Changing a nanobody against an Arcella intermedia PABC domain

The target is a PABC domain-containing protein from Arcella intermedia: MIYAGAVPFTKEALLKVPPVERRQMIGEVLYPMVQQINPELAGKITGMILEVDLELLLEVVYNKERRDQMVAEALQVLRDFLSKK

The starting binder is a nanobody, numbered sequentially along its chain: QVQLVESGGGSVQAGGSLRLSCAASGKTSSIVALGWFRQAPGKEREGVAALYKRVGVTYYADSVKGRFTVSLDNAKNTVYLQMNSLKPEDTALYYCAAARTFGRSGLSPSSYDYWGQGTQVTVSA

Predicted starting complex, target first:
């Protein structure tokens, strides 16, 4: 079970946290996970992933296969953006 | 939980212009990408244009590049397709679609979760 302070990373508990704080807590957990996959673009990739809804975010947090897939998909979108200036 | 309603279709002569609109409602805050697709009778649905909201990158089918422009009005939750220099081969039912997550290609129908009912565009020679 992953925690941010005393808050367990479950849908029920995270929904009780105000949206701005919830995003920050989830981002702090996701960033090191994304950094292990792509250190150079981890910040931008994490920011993109945080735009999906909470159920998908929790899948990414707890399932390495889903995390790898979403990171790869977000990275491709980011690469397309960067190549177009 | 997202509803998409297209409008702006109609009949026009070749060389003309049309602007399609797609109003999104419901849980729109979790939409990552918006796209336009089309299907002519007897053909498969194909991607026309797409836009990823956060980074603003756009994708276009080769057949429409330079003629069509996709854009988004975030305040109205409305995506537009400006279609210029229309050709008879652009005749199709045009669909708006929205994606909850990232896909391998912004023009792939399998990447999209929500679909509108479509608006007809007919281009006469």
């Amino acid at each position: 079970m992953i925690y941010a302070g005393a808050v367990p990373f479950t849908k029920e508990a995270l929904l009780k946290v105000p949206p701005v704080e919830r995003r920050q807590m989830i981002g702090e957990v996701l960033y090191p996970m994304v950094q292990q996959i792509n250190p150079e673009l981890a910040g931008k990739i994490t920011g993109m992933i945080l735009e999906v809804d909470l159920e998908l975010l929790l899948e990414v947090v707890y399932n390495k296969e889903r995390r790898d897939q979403m990171v790869a998909e977000a990275l491709q979108v980011l690469r397309d953006f960067l190549s177009k200036k | 939980q997202v509803q998409l309603v297209e409008s702006g279709g109609g009949s026009v002569q070749a060389g003309g212009s049309l602007r399609l609109s797609c109003a999104a409602s419901g849980k729109t805050s979790s939409i990552v990408a918006l796209g336009w697709f089309r299907q002519a009778p007897g053909k498969e649905r194909e991607g026309v244009a797409a836009l990823y909201k956060r980074v603003g990158v756009t994708y276009y089918a080769d057949s429409v590049k330079g003629r069509f422009t996709v854009s988004l009005d975030n305040a109205k939750n409305t995506v537009y397709l400006q279609m210029n220099s229309l050709k008879p081969e652009d005749t199709a039912l045009y669909y708006c679609a929205a994606a909850r997550t990232f896909g391998r290609s912004g023009l792939s129908p399998s990447s999209y979760d929500y679909w509108g009912q479509g608006t007809q565009v007919t281009v006469s020679a």

All structures and binding outcomes here are computed predictions, not measurements.

Do Thr101Ser and Phe102Ser, in the binder's CDR3, reduce predicted affinity? Yes, greatly, and the variant cannot be placed reliably on the target. Thr101 only grazes the target, whereas Phe102 packs against its Met48, Glu73 and Ala74. Losing that ring is the likelier cause, though the pair cannot be separated. The starting design remains the baseline.

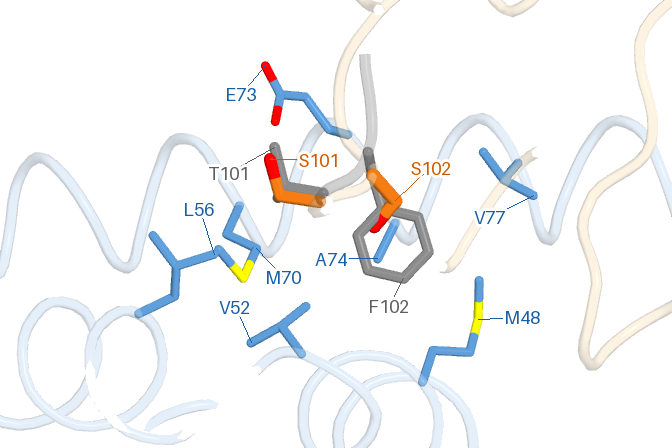
Thr101Ser and Phe102Ser laid onto the baseline pose near target Met48, Glu73 and Ala74, with old side chains gray, new ones orange and target residues blue. These views use one predicted model apiece and draw its polar contacts as dashes; the text goes by what most predictions agree on, which may be fewer bonds.

What is the predicted outcome of Tyr52Ile with Val57Ile in CDR2? No meaningful shift, so neither is kept. Ile52 meets target Val77 as tyrosine does, and Ile57 retains valine's contacts with target Asp80, Phe81 and Lys84. Nonpolar packing seems sufficient at both positions.

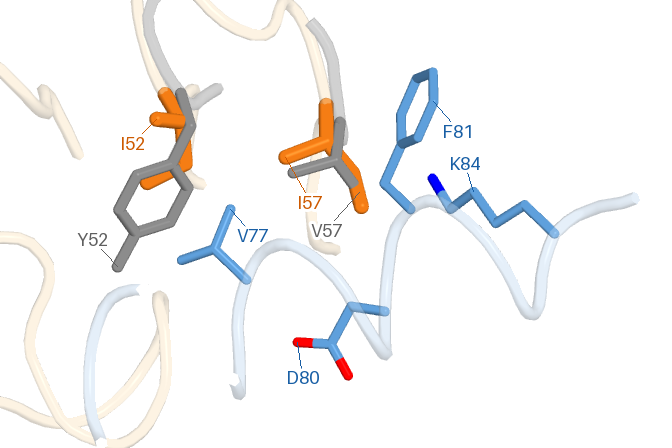
Tyr52Ile and Val57Ile beside target Val77, Asp80, Phe81 and Lys84.

Do Arg54Tyr in CDR2 and Phe102Tyr in CDR3 strengthen the modelled hold on the target? Yes, and both enter the baseline. Tyr54 still packs against target Gly47, Met48 and Glu51, giving up a salt bridge to Glu51 but removing a positive charge near target Arg23. Tyr102 keeps the ring's contacts, adds target Val52 and hydrogen-bonds to the backbone of Met48. Relieved repulsion, the new bond or both could explain the gain.

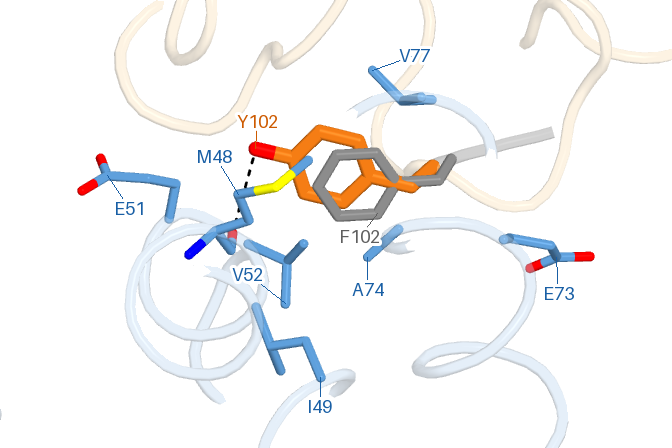
Phe102Tyr among target Met48, Val52, Glu73 and Ala74.

Are Val32Phe in CDR1 and Gly103Arg in CDR3 predicted to hurt or help binding? They hurt badly, leaving no dependable pose, and are dropped. In the baseline, Val32 rests on target Glu51 and Gly103 brushes target Glu73. Both replacements are much larger, so either might crowd the interface.

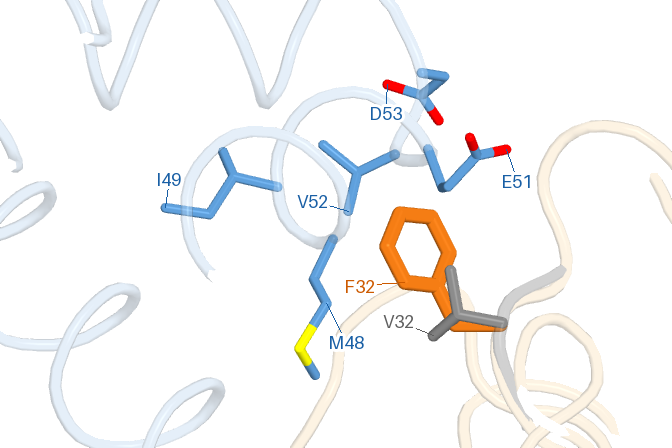
Val32Phe laid onto the baseline pose near target Met48, Glu51 and Val52.

Does Tyr102Met with Gly103Arg lower the computed affinity? Yes, sharply, with no trustworthy pose, so the baseline stands. Methionine is hydrophobic but has neither the flat ring nor the hydroxyl that bonds to target Met48. That loss could matter, but the accompanying arginine prevents a clean attribution.

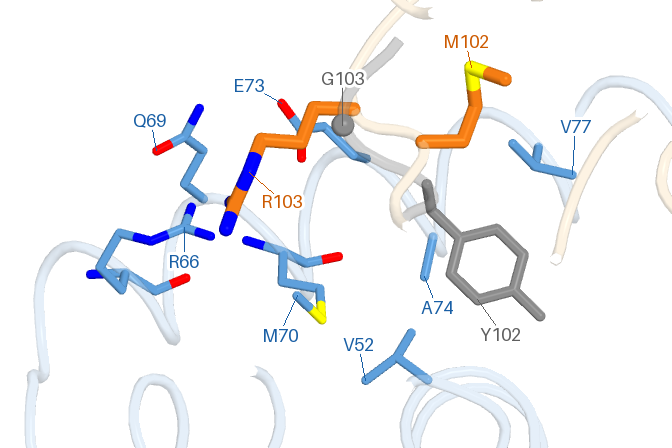
Tyr102Met and Gly103Arg laid onto the baseline pose near target Val52, Glu73 and Ala74.

What does Arg100Asn in CDR3 do to predicted binding? It causes a large reduction, the pose becomes uncertain, and arginine stays. Arg100 forms a salt bridge with target Asp53 and lies against target Leu56. Asparagine, short and neutral, probably supplies neither the reach nor the charge this spot favors.

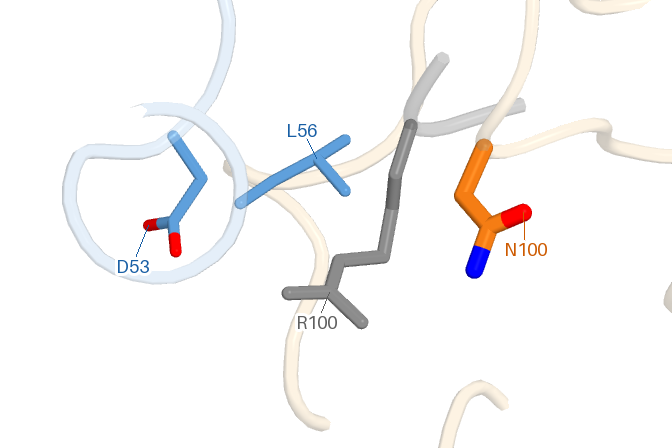
Arg100Asn near target Asp53 and Leu56.

Is Tyr52Trp expected to tighten the binder's grip? No, predicted binding gets much weaker, without a convincing pose, and the change is discarded. Tyr52 packs on Val77 in a target helix. Since the smaller isoleucine is tolerated, tryptophan's double ring may simply be too large.

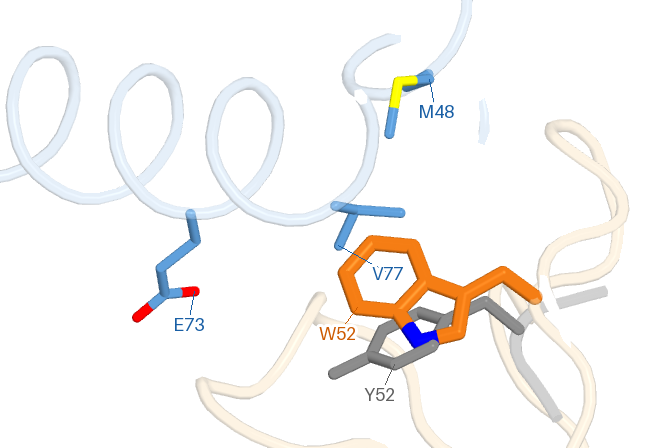
Tyr52Trp near target Met48, Glu73 and Val77.

Does Val32Ile hurt or help in the model? It helps and joins the baseline. Ile32 keeps the contact with target Glu51 and also reaches target Val52, suggesting that one extra carbon fills a small gap. Other contacts shift too: binder Lys27 gains a salt bridge to target Asp53 as Arg100 loses its own, binder Tyr102 picks up target Val77, and binder Tyr54 leaves target Gly47 and Met48.

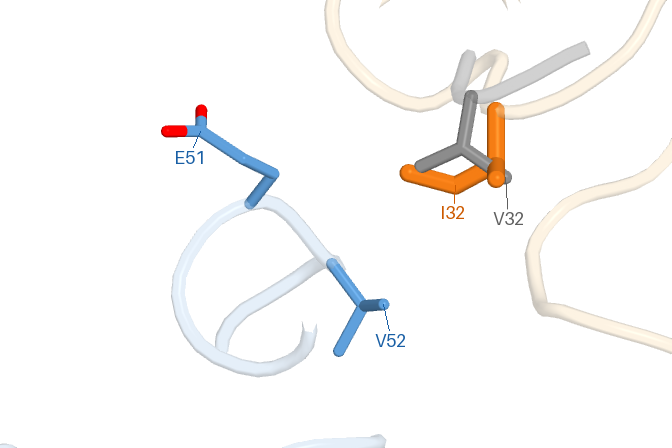
Val32Ile beside target Glu51 and Val52.

Does Gly56Asp in CDR2 reduce predicted affinity? No, it raises it, and the change is carried forward. Glycine makes no consistent contact, while Asp56 packs against target Phe81, and binder Arg100 regains its bridge to target Asp53. Two packing contacts elsewhere are lost. The aspartate forms no salt bridge itself, so added packing or a steadier loop may be responsible.

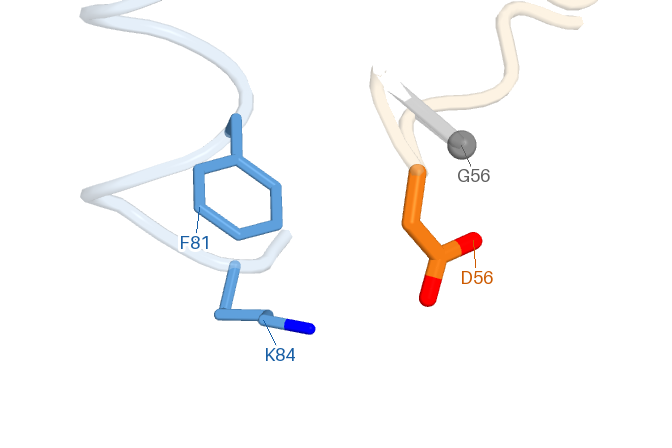
Gly56Asp near target Phe81 and Lys84.

What is the computed outcome of Ser30Arg in CDR1? A reduction, so serine stays. Ser30 sits against target Asp53, and arginine adds a salt bridge there. However, binder Lys27 loses its bridge to the same aspartate, and binder Arg100 loses one to target Glu55. The new charge appears to compete for a partner that is already taken.

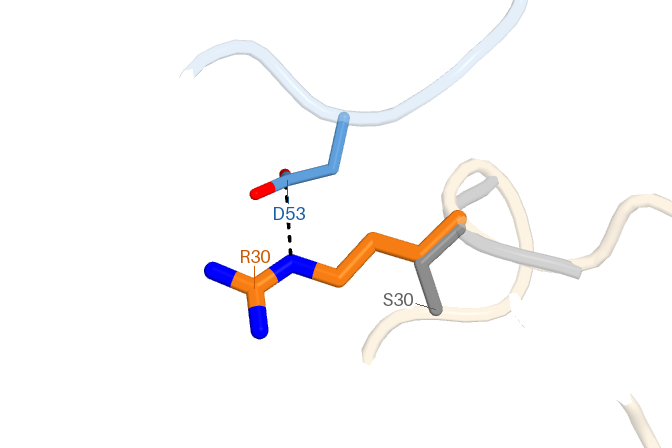
Ser30Arg beside target Asp53.

Does Gly103Arg alone strengthen modelled binding? No, it stays roughly where it was, and glycine is retained. Like glycine, arginine only skims target Glu73 and Val77, and it forms no salt bridge. This tolerance points to Val32Phe and Tyr102Met as the damaging changes in the earlier pairs, although the baseline has changed since.

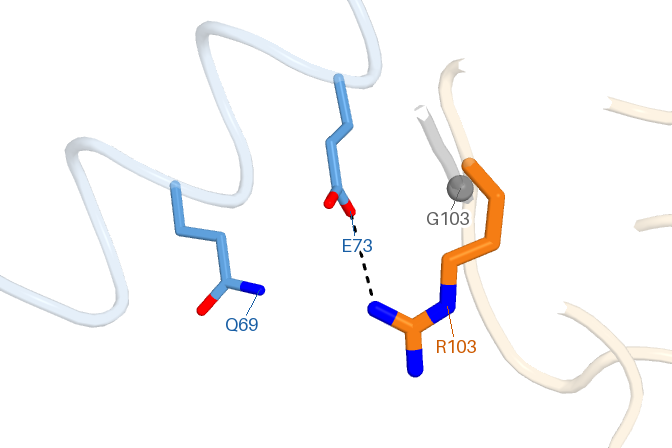
Gly103Arg near target Gln69 and Glu73.

Are Ile32Thr and Tyr102His predicted to hurt or help? They hurt severely, no reliable pose emerges, and both are set aside. Threonine is smaller and more polar than the isoleucine touching target Glu51 and Val52. Histidine offers less nonpolar surface than tyrosine and probably cannot reach the backbone of target Met48. Either could account for the loss.

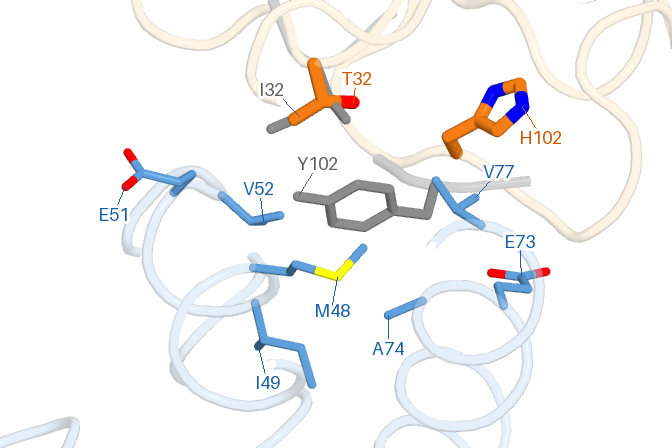
Ile32Thr and Tyr102His laid onto the baseline pose near target Met48, Glu51, Val52 and Ala74.

Does Tyr52Met weaken the expected affinity? No, it leaves it about the same, and the baseline keeps tyrosine. Methionine takes over the packing on target Val77, again suggesting that an aromatic ring is optional here. Binder Arg100 loses its bridge to target Glu55 at no evident cost.

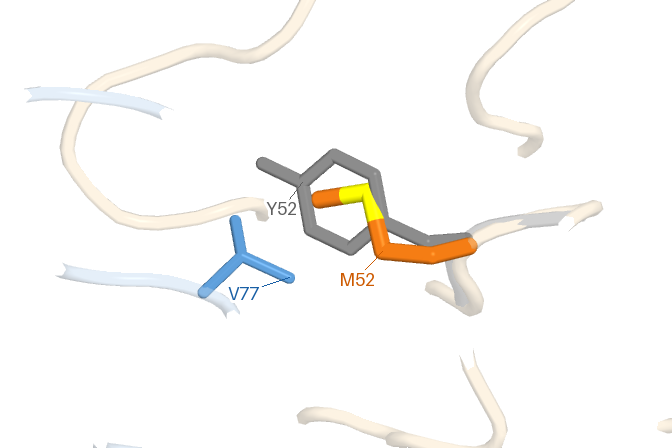
Tyr52Met beside target Val77.

What happens to predicted binding with Asp56Tyr? It falls, and aspartate stays. An aromatic ring might seem a natural partner for target Phe81, yet tyrosine hardly makes contact where aspartate packs against it. A short side chain seems to fit this part of the loop better.

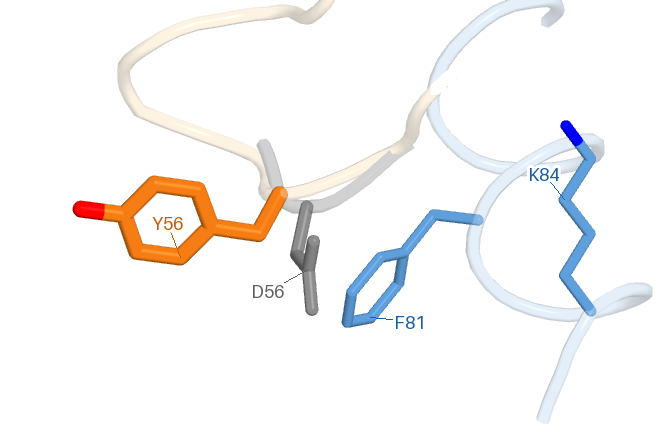
Asp56Tyr near target Phe81 and Lys84.

Does Tyr59Phe in CDR2 strengthen the computed interaction? No, it becomes far weaker, and the change is rejected. Tyr59 packs on target Asp80 and hydrogen-bonds to it, whereas phenylalanine, lacking only the hydroxyl, scarcely reaches it. Binder Tyr102 also slips from target Val52 and Ala74 toward Val77, so the bond may help seat the whole binder.

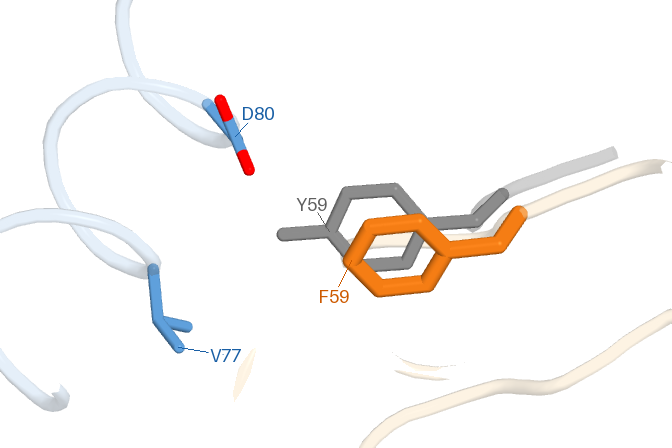
Tyr59Phe near target Val77 and Asp80.

Does Ile32Trp hurt or help predicted binding? It hurts greatly, giving no credible pose, and isoleucine remains. The space beside target Glu51 and Val52 accepts valine and isoleucine but apparently not a bulky ring, consistent with the Val32Phe variant.

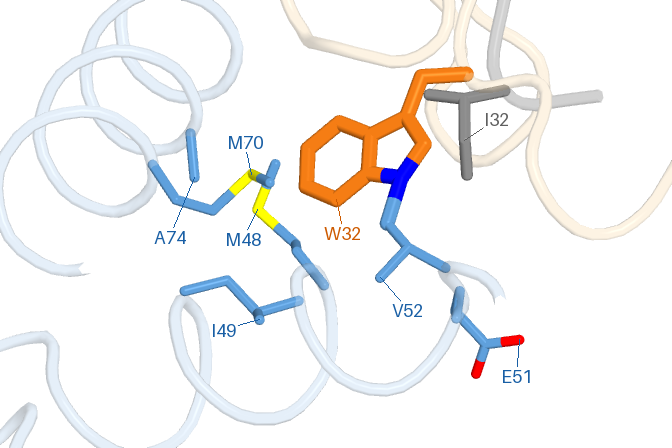
Ile32Trp among target Met48, Ile49, Glu51 and Val52.

Does Tyr52Lys reduce modelled affinity? Yes, steeply, with no well-defined pose, so it is not kept. Methionine, similar in length and flexibility, is tolerated against target Val77. The likely problem is therefore lysine's charge on a hydrophobic surface.

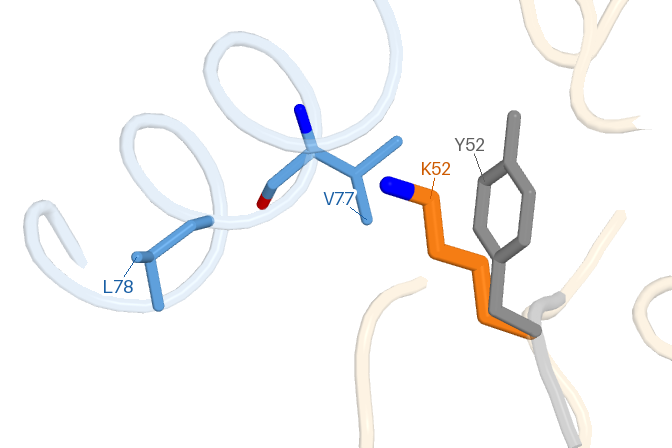
Tyr52Lys laid onto the baseline pose near target Val77 and Leu78.

The best design carries Val32Ile, Arg54Tyr, Gly56Asp and Phe102Tyr, and is predicted to bind far better than the start, with a confidently modelled interface: QVQLVESGGGSVQAGGSLRLSCAASGKTSSIIALGWFRQAPGKEREGVAALYKYVDVTYYADSVKGRFTVSLDNAKNTVYLQMNSLKPEDTALYYCAAARTYGRSGLSPSSYDYWGQGTQVTVSA

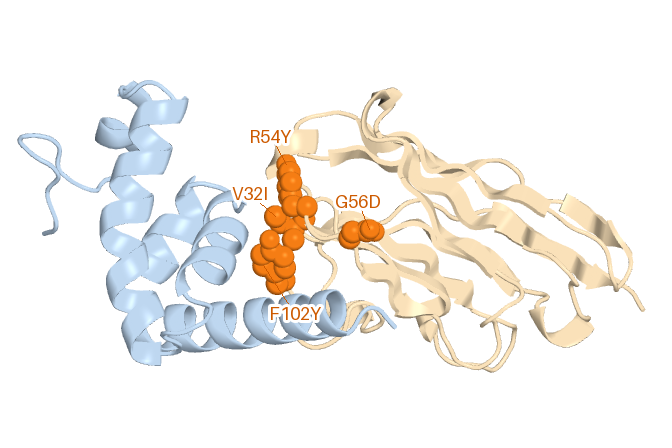
The final complex, with the target pale blue, the binder pale orange and side chains that differ from the start as orange spheres.

For this target, the predictions favor an aromatic residue at binder position 102, covering target Met48, Val52, Glu73 and Ala74. The best design uses tyrosine, which also bonds to the Met48 backbone, while serine, methionine and histidine there appear only in poorly faring pairs. Binder Tyr59 needs its hydroxyl for target Asp80. Binder Arg100 supplies a long, positive side chain for target Asp53 and Glu55, with binder Lys27 sharing Asp53. Another arginine at binder position 30 is best avoided.

Around these, the predictions favor a close fit. Binder position 32 prefers isoleucine against target Glu51 and Val52, and large rings fare badly. Position 52 accepts tyrosine, methionine or isoleucine against target Val77, but not tryptophan's bulk or lysine's charge. Beside target Phe81, binder Val55 and Val57 provide nonpolar packing, and position 56 favors a short aspartate over glycine or tyrosine. Tyrosine at binder position 54 suits target Glu51, though its benefit is seen only together with Tyr102.